Substitutions in a minibinder against a bacterial AhpC/TSA domain protein

A leucine on a largely hydrophobic target helix lies at the centre of this site, with side chains from a 69-residue minibinder gathered around it. The target is a bacterial alkyl hydroperoxide reductase subunit C/thiol specific antioxidant (AhpC/TSA) domain-containing protein. All structures and binding outcomes here are computed predictions, and none comes from an experiment.

Target sequence: MRPAARVIIAPAKMFLFSVTYLTVEIMKKSTTVEKIKAPELITSDWLNTPQPVTLASLRGKVVLMHAFQMLCPGCVQQGIPQTQRIFDEFDPDRVAVIGLHTVFEHHEVMGRDALEVFAYEYRLRFPIGIDKPNEQHSIPHTMMTYHMQGTPTTILVDKTGHLRLHKFGHVSDLLLGVSIGTLLAEEVSDEELAAGSTDSAGNESDTQPGCDADGCRV

Starting binder: MTEEERYYSTAREFERLARENGLDNIKEYFGGSAEELVYGVMSLAFENGVHATAQDILDAALKYVRERQ

In silico complex, binder last:
Amino acid sequence: MRPAARVIIAPAKMFLFSVTYLTVEIMKKSTTVEKIKAPELITSDWLNTPQPVTLASLRGKVVLMHAFQMLCPGCVQQGIPQTQRIFDEFDPDRVAVIGLHTVFEHHEVMGRDALEVFAYEYRLRFPIGIDKPNEQHSIPHTMMTYHMQGTPTTILVDKTGHLRLHKFGHVSDLLLGVSIGTLLAEEVSDEELAAGSTDSAGNESDTQPGCDADGCRV
Amino acid sequence: MTEEERYYSTAREFERLARENGLDNIKEYFGGSAEELVYGVMSLAFENGVHATAQDILDAALKYVRERQ
């Protein structure tokens, strides 16, 4: 949690541009850090969308994923309303906003029917994936592959499918807005585009993301 | 050092450097206080694998101001 006693007050448009500009200048002078490919979603069902959503299908867009549980107070009070505001404020052709209902406790009372009612009563319009239950663990599959600490968790994935934010707990509107704006402004390198093309060439993309997402096993 | 401590340390150093280099009217140039600017830049740089220092932020800020005068 950021210091609770500190208030961040800034004119949104001018400040966001300034932070983005300064950050880009700083990054021009630093060594490149290797990006982590975001693990593909492992879901059992979806709400608010005509088809299941995959990160692969969202290439070219900045992705905001909000991992939540409908009974999590921090999710309900802060994370979910924040996610809906971003969904309403950004162009859906450029920014994809998705929720992930990732249940690791109280499984018997946070099923699909309850989630449908919750989404209706809270007027949630963004797509919501249901994290696939793990029959042998309380922790569902996507939560496990992302190594999430709990809910709420905020995740940003860039246009090339790489993980750029993975934060347990509260993330400020200012940080999210600036982060999304920066990722939207980034130019995609030819090397990163070529890597995406290679993934589609051999029809092995379905077998590789699961293994490579955990890193160490081949 | 905690992330909170690192933020406060960087913000204090940036404010000192800004005064030493005649960087006045930060809010007019950047749309936020020195502390808000430092927080925003540090956070965004960090998610890109870069640890922005107070000097890094000052250098970029001075360039920004010079280009717009």
């Amino acid at each position: 949690m950021r210091p609770a006693a500190r208030v961040i007050i800034a004119p949104a448009k001018m400040f966001l541009f300034s932070v983005t500009y300064l950050t880009v200048e700083i990054m021009k002078k630093s060594t490149t850090v290797e990006k982590i490919k975001a693990p593909e979603l492992i879901t059992s069902d979806w709400l608010n969308t005509p088809q299941p959503v995959t990160l692969a299908s969202l290439r070219g867009k900045v992705v905001l994923m909000h991992a939540f549980q409908m009974l999590c107070p921090g999710c309900v009070q802060q994370g979910i309303p924040q996610t809906q505001r971003i969904f309403d404020e950004f162009d859906p052709d450029r920014v994809a906003v998705i929720g992930l209902h990732t249940v690791f406790e109280h499984h018997e009372v946070m099923g699909r029917d309850a989630l449908e009612v919750f989404a209706y009563e809270y007027r949630l319009r963004f797509p919501i994936g249901i994290d696939k239950p793990n029959e042998q663990h309380s922790i569902p599959h996507t939560m496990m592959t992302y190594h999430m600490q709990g809910t709420p968790t905020t995740i940003l994935v860039d246009k090339t499918g790489h993980l750029r934010l993975h934060k347990f707990g509260h993330v400020s509107d200012l940080l999210l807005g600036v982060s999304i704006g920066t990722l939207l402004a980034e130019e995609v390198s030819d090397e990163e585009l070529a890597a995406g093309s290679t993934d589609s060439a051999g029809n092995e993309s379905d077998t590789q993301p699961g293994c490579d997402a955990d890193g160490c096993r081949v | 050092m905690t992330e909170e401590e690192r933020y406060y340390s960087t913000a204090r150093e940036f404010e000192r450097l800004a005064r030493e280099n005649g960087l006045d009217n930060i809010k007019e140039y950047f749309g936020g206080s020195a502390e808000e600017l430092v927080y925003g830049v540090m956070s965004l740089a960090f998610e890109n694998g870069v640890h922005a220092t107070a000097q890094d932020i000052l250098d970029a800020a001075l360039k920004y101001v010079r280009e717009r005068q």

At the start, binder Phe30, Leu37, Val41 and Ala60 surround that leucine, target Leu22. Every substitution is made in the binder, and each variant is built on and compared with the incumbent, the best design so far.

What does Met42→Leu/Ser43→Ala/His51→Arg do, when none of the old residues keeps a steady contact with the target? The variant ranks better and becomes the incumbent. In a shifted pose, loop residue Arg51 forms a salt bridge and a backbone hydrogen bond with target Glu34 and lies against target Ile36. Binder Glu47 also gains a backbone hydrogen bond to target His166. Arginine's reach and positive charge plausibly help, but its share cannot be separated from those of the two helix 3 substitutions.

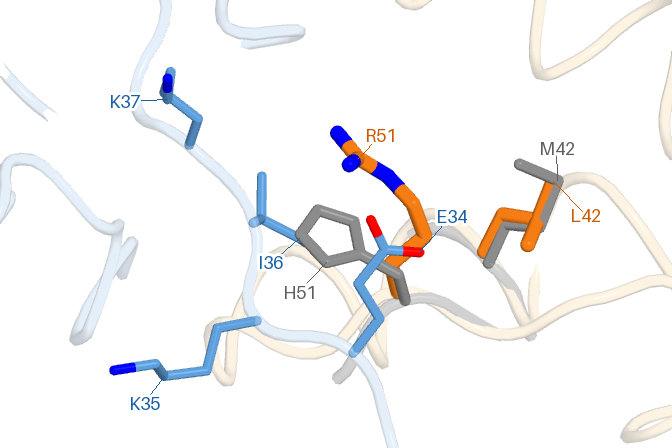
His51→Arg and Met42→Leu near target Glu34 and Ile36, with the old binder laid onto the new pose, old side chains gray, new ones orange and target residues blue. Throughout, dashed lines are the polar contacts of just the one model drawn; the text goes by what most predictions agree on, which may be fewer bonds.

How does Tyr29→Asp fare, replacing a helix 2 ring that only grazes target Met14 and Ser18? Predicted affinity is higher, and Asp29 is carried forward. It brushes the same residues just as lightly, so the contacts do not explain the gain.

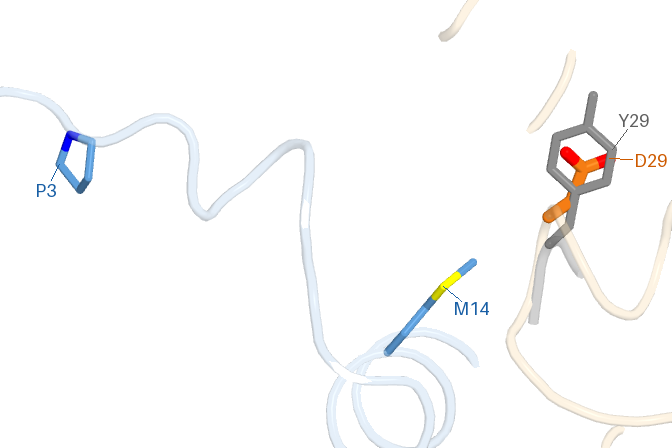
Tyr29→Asp with target Pro3 and Met14.

Phe46 in binder helix 3 rests against target Ile36, Leu163 and His166, so what follows from Phe46→Trp? The variant ranks far worse and is dropped. Trp46 retains only the contact with target Ile36, suggesting that the larger ring fits poorly in this particular design and pose.

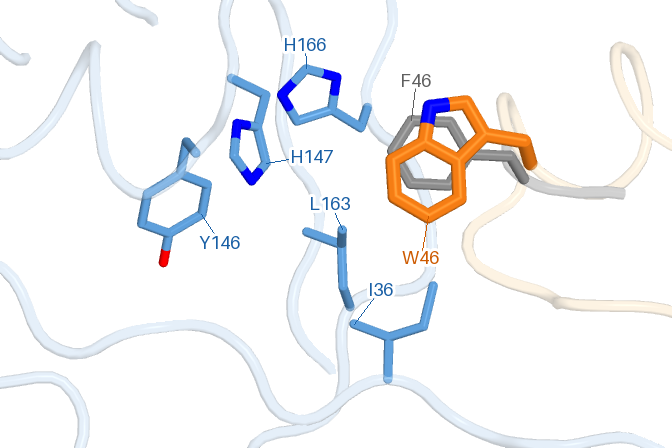
Phe46→Trp among target Ile36, Tyr146, His147, Leu163 and His166.

What about Ser9→Arg/Phe46→Trp/Ala52→Val, which also replaces a helix 1 serine with no steady target contact and a loop alanine touching target Ile26? It is predicted to bind worse, and the incumbent stays. Trp46 now meets target Ile36, His147, Leu163 and His166, while Val52 remains on target Ile26. A better seated ring may be why the setback is smaller than with tryptophan alone.

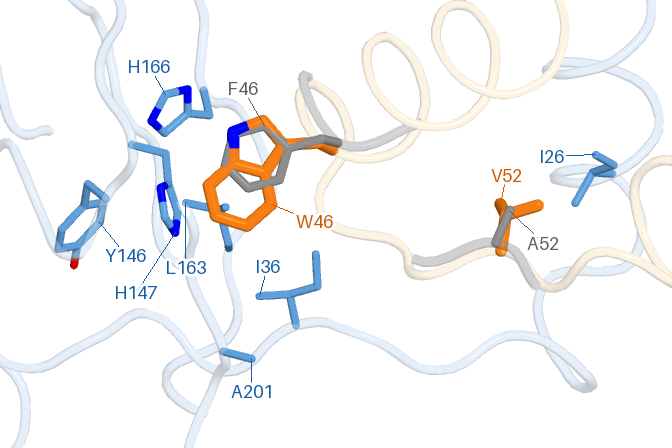
Phe46→Trp and Ala52→Val with target Ile26, Ile36, His147, Leu163 and His166.

Binder Leu37 in helix 3 contacts target Phe15 and Leu22, loop Gly49 shares a backbone hydrogen bond with target Ile36, and Glu67 in helix 4 hydrogen-bonds to target Tyr21. What is the effect of Leu37→Lys/Gly49→Asp/Glu67→Asp? The predicted effect is strongly negative, and the variant is discarded. No reliable pose emerges. A charge in a hydrophobic patch, the loss of glycine's flexibility and a shorter acid are all possible causes.

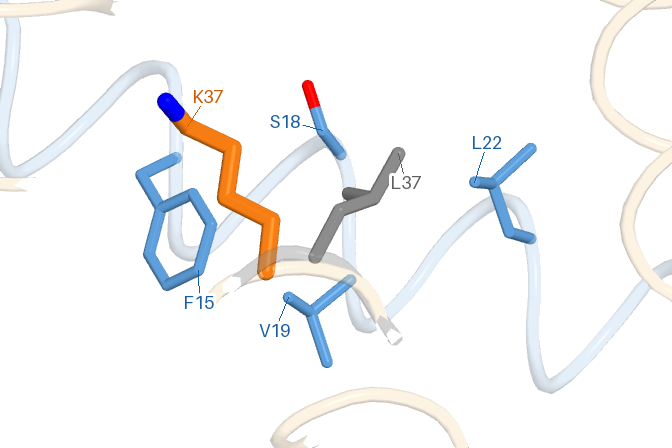
Leu37→Lys near target Phe15, Val19 and Leu22, with the variant laid onto the earlier design's pose.

Does Gln55→Glu matter, at a helix 4 position with no lasting target contact? Predicted affinity is much lower, so the incumbent stands. Glu55 makes no steady contact either, but the pose moves. Binder Glu3 and Glu4 reach the target, while Glu47 loses its bonds to target His166 and Lys167, and Gly49 its bond to target Ile36. Any influence of the added charge appears indirect.

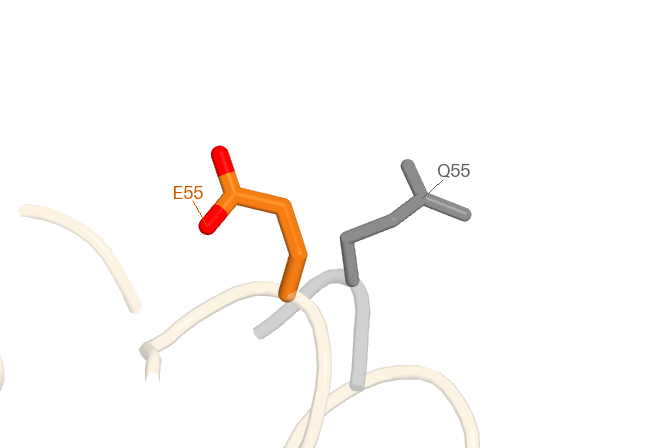
Gln55→Glu, with no target residue close enough to draw.

How does Ala11→Val/Phe46→Trp/Ala52→Val compare, given that Ala11 in helix 1 has no steady target contact, Phe46 touches target Ile36, Leu163 and His166, and Ala52 touches target Ile26? This variant ranks better, and all three substitutions are kept. The pose shifts, placing Trp46 among target Ile36, Pro39, Tyr146, His147 and Leu163, a mostly nonpolar and aromatic setting suited to an indole ring. Val52 stays on target Ile26. Binder Glu3, Glu4 and Tyr7 engage target Pro39, His141 and Met144 respectively, although the bonds to target His166, Lys167 and Ile36 are lost. Since the earlier tryptophan variants rank worse, its value seems to depend on context. Val11 might adjust how helix 1 sits, but the absence of Arg9 could also matter.

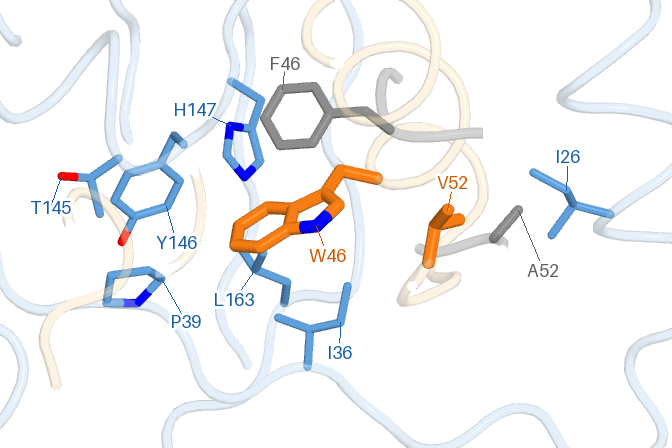
Phe46→Trp and Ala52→Val with target Ile26, Ile36, Pro39, Tyr146, His147 and Leu163.

Binder Phe30 in helix 2 lies on target Ser18 and Leu22, Leu42 now touches target His147, and Arg68 in helix 4 skims target Phe17 and Tyr21. What comes of Phe30→Val/Leu42→Tyr/Arg68→His? The variant is predicted to bind far worse and is set aside. It cannot be placed on the target with confidence. Valine may leave a gap or tyrosine may crowd the interface, but neither change is tested alone.

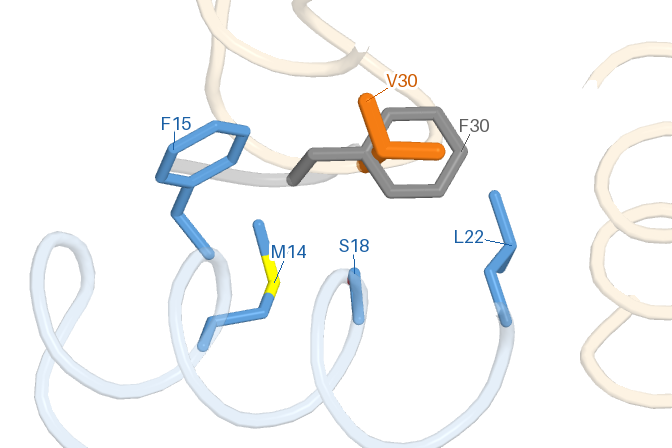
Phe30→Val with target Met14, Phe15, Ser18 and Leu22.

With binder Arg51 now resting only on target Ile36, what does Arg51→Gln do? Predicted affinity is far lower, and arginine stays. Gln51 still touches target Ile36, and binder Glu4 and Tyr8 even gain contacts with target Thr145 and Met144. The contacts do not account for the drop, though the missing positive charge might.

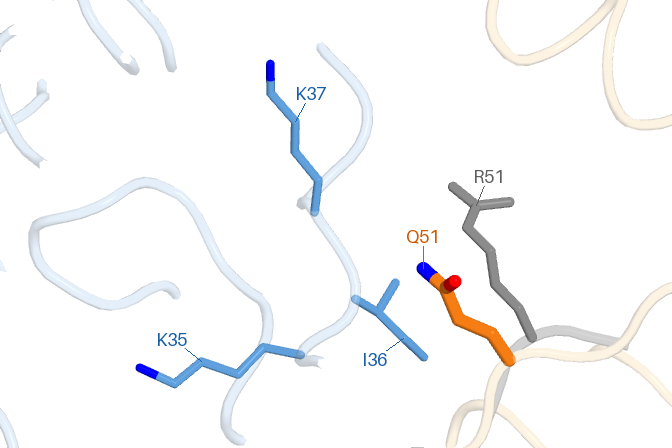
Arg51→Gln beside target Lys35, Ile36 and Lys37.

What happens with Glu67→Ser, at the helix 4 residue that hydrogen-bonds to target Tyr21? The variant ranks far worse and is not kept. Ser67 has no steady target contact, and binder Glu47 loses a hydrogen bond to the backbone of target Phe168. Serine is probably too short to reach the tyrosine, as the earlier aspartate may also be.

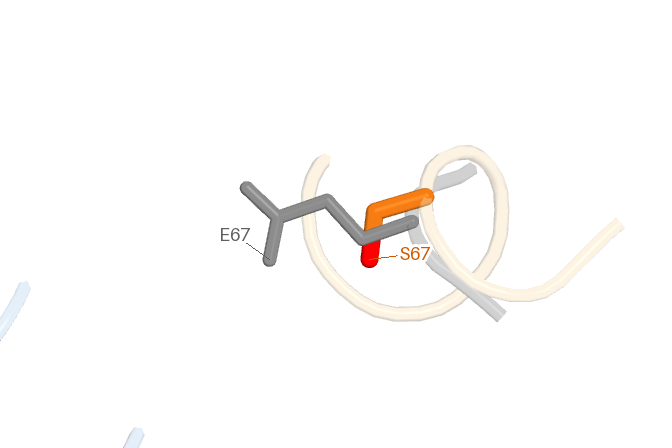
Glu67→Ser, with the old binder laid onto the new pose and no target residue near enough to draw.

Loop residue Val52 sits against target Ile26, so how does Val52→Tyr turn out? Its predicted effect is strongly negative, leaving the incumbent in place. There is no dependable pose to inspect. Alanine and valine both fit here, which suggests that a bulky aromatic ring exceeds the available space.

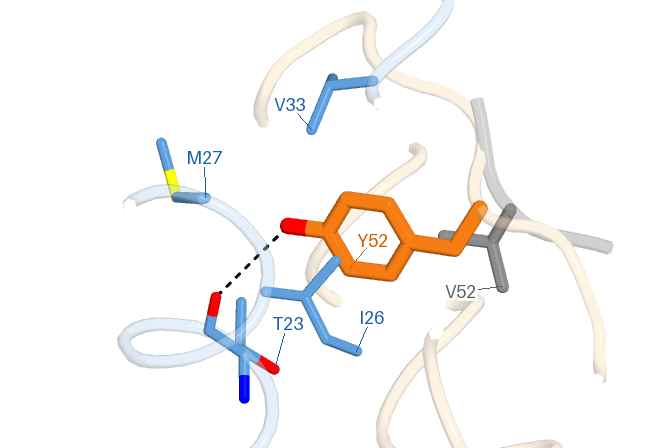
Val52→Tyr with target Thr23, Ile26, Met27 and Val33.

What does Gln55→Glu do on the present incumbent, where Gln55 again lacks a steady target contact? The variant is predicted to bind better and takes over as incumbent. Glu55 gains no contact that would explain this. The same substitution moves the pose and ranks far worse on the earlier design, so its effect apparently depends on the surrounding sequence and pose.

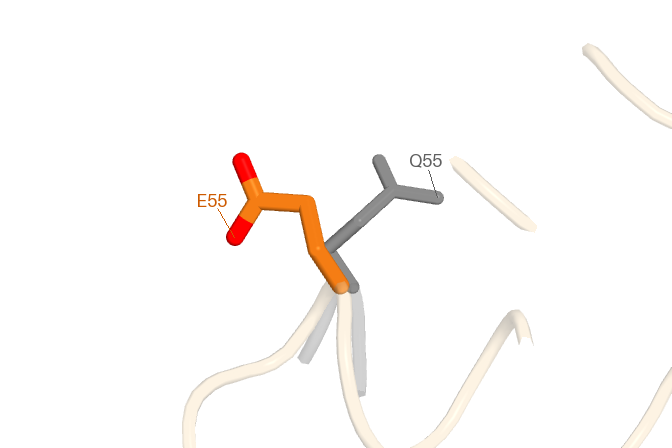
Gln55→Glu, with no target residue within drawing distance.

How does Arg51→Glu fare, reversing the charge of the loop residue that lies on target Ile36? It ranks far worse and is rejected. Glu51 preserves that contact, as glutamine does. With both neutral and acidic replacements ranking poorly, arginine's positive charge or its length probably matters.

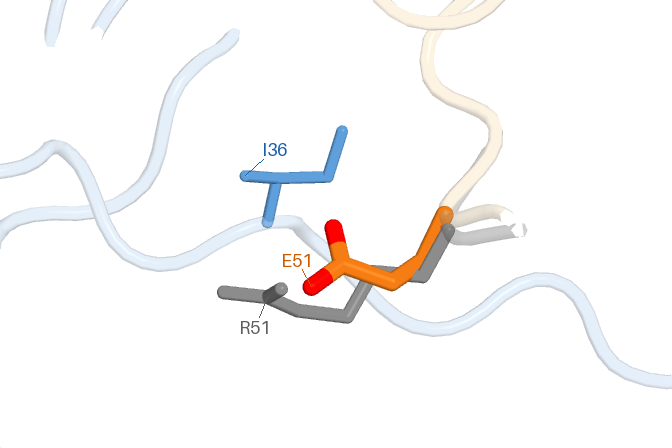
Arg51→Glu beside target Ile36.

In binder helix 1, Glu3 contacts target Pro39 and Thr145, and Tyr7 contacts target Met144 and His147, while Phe30 in helix 2 covers target Ser18 and Leu22. What results from Glu3→Val/Tyr7→Ala/Phe30→Gln? Predicted affinity is much lower, and none is retained. In a shifted pose, Val3 touches target His147, but Ala7 and Gln30 hold no steady contact. Binder Leu23 and Asn25 reach target Phe15, while hydrogen bonds to target His141 and Met143 disappear. Removing two aromatic rings is a plausible cause, though no single substitution can be blamed.

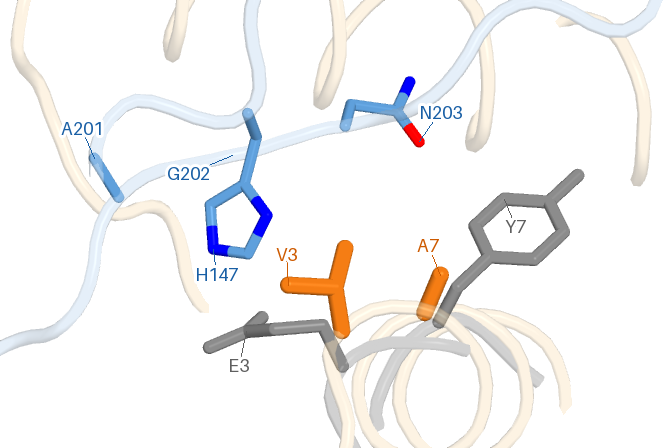
Glu3→Val and Tyr7→Ala near target His147, Ala201, Gly202 and Asn203, with the old binder laid onto the new pose.

What is the effect of Leu44→Thr, where the helix 3 leucine spans target Val19 and Thr23? The variant is predicted to bind much worse, so leucine remains. Thr44 reaches only target Thr23, and binder Tyr39, Trp46 and Arg51 lose packing against target Met148, His166 and Ile36 respectively. A shorter, more polar side chain likely covers this patch poorly and loosens the wider interface.

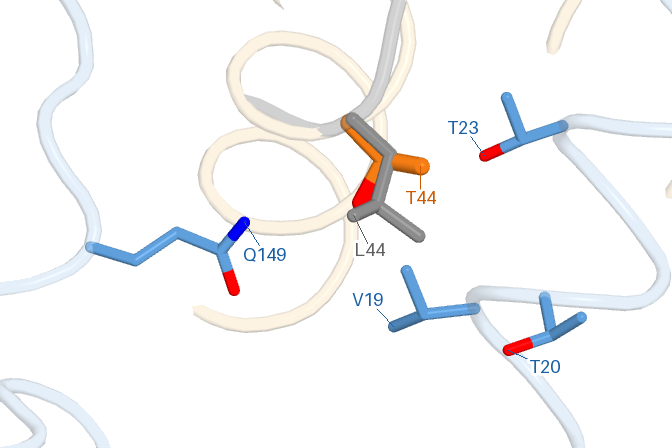
Leu44→Thr with target Val19, Thr20, Thr23 and Gln149.

Binder Thr2, near the chain's start, grazes target Glu204, Asp29 brushes target Met14 and Ser18, and Ala61 in helix 4 touches target Leu22. Where does Thr2→Arg/Asp29→Thr/Ala61→Leu rank? It ranks far worse, and the incumbent is unchanged. Arg2 has no steady contact, Thr29 skims target Met14, and Leu61 stays on target Leu22. Binder Phe30 loses its hold on that leucine, and Tyr39 loses contacts with target Met143 and Met148. Leu61 may crowd out Phe30, but giving up the favored Asp29 could also contribute.

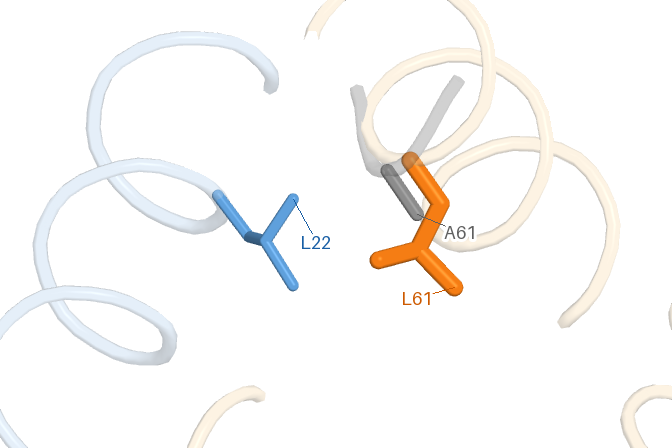
Ala61→Leu beside target Leu22.

The best design overall ranks far better than the start and has a confidently predicted interface. It carries Ala11→Val/Tyr29→Asp/Met42→Leu/Ser43→Ala/Phe46→Trp/His51→Arg/Ala52→Val/Gln55→Glu.

Final binder: MTEEERYYSTVREFERLARENGLDNIKEDFGGSAEELVYGVLALAWENGVRVTAEDILDAALKYVRERQ

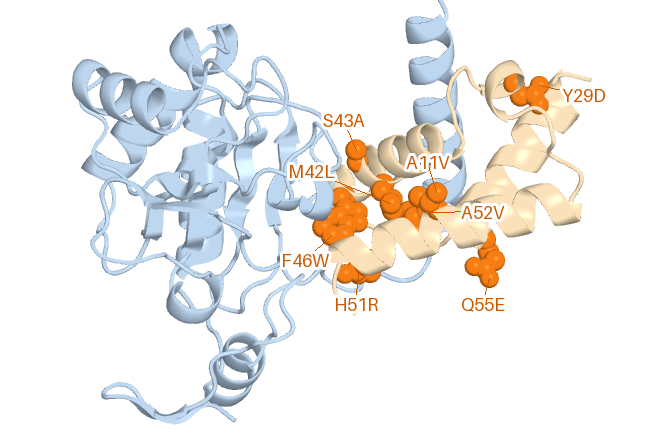
The whole final complex, with the target pale blue, the binder pale orange and the side chains that differ from the start as orange spheres.

The predictions favor a binder that covers target Phe15, Val19, Leu22 and Ile26 with closely fitted hydrophobic side chains: Phe30, Leu37, Val41 and Leu44, with small residues at 52, 60 and 61. On the second surface, around target Ile36, Met144 and His147, the best design uses aromatic Tyr7, Tyr39 and Trp46, although tryptophan is favored only alongside Val11 and Val52. Among polar positions, the predictions favor arginine at binder 51, aspartate at 29 and a glutamate at 67 that reaches target Tyr21, while Glu55 helps only in the later background. They argue against glutamine or glutamate at 51, short polar residues at 44 or 67, and a large ring at 52. Less certainly, because those substitutions come in groups, they also disfavor removing interface aromatics or placing a charge in the hydrophobic patch around target Leu22.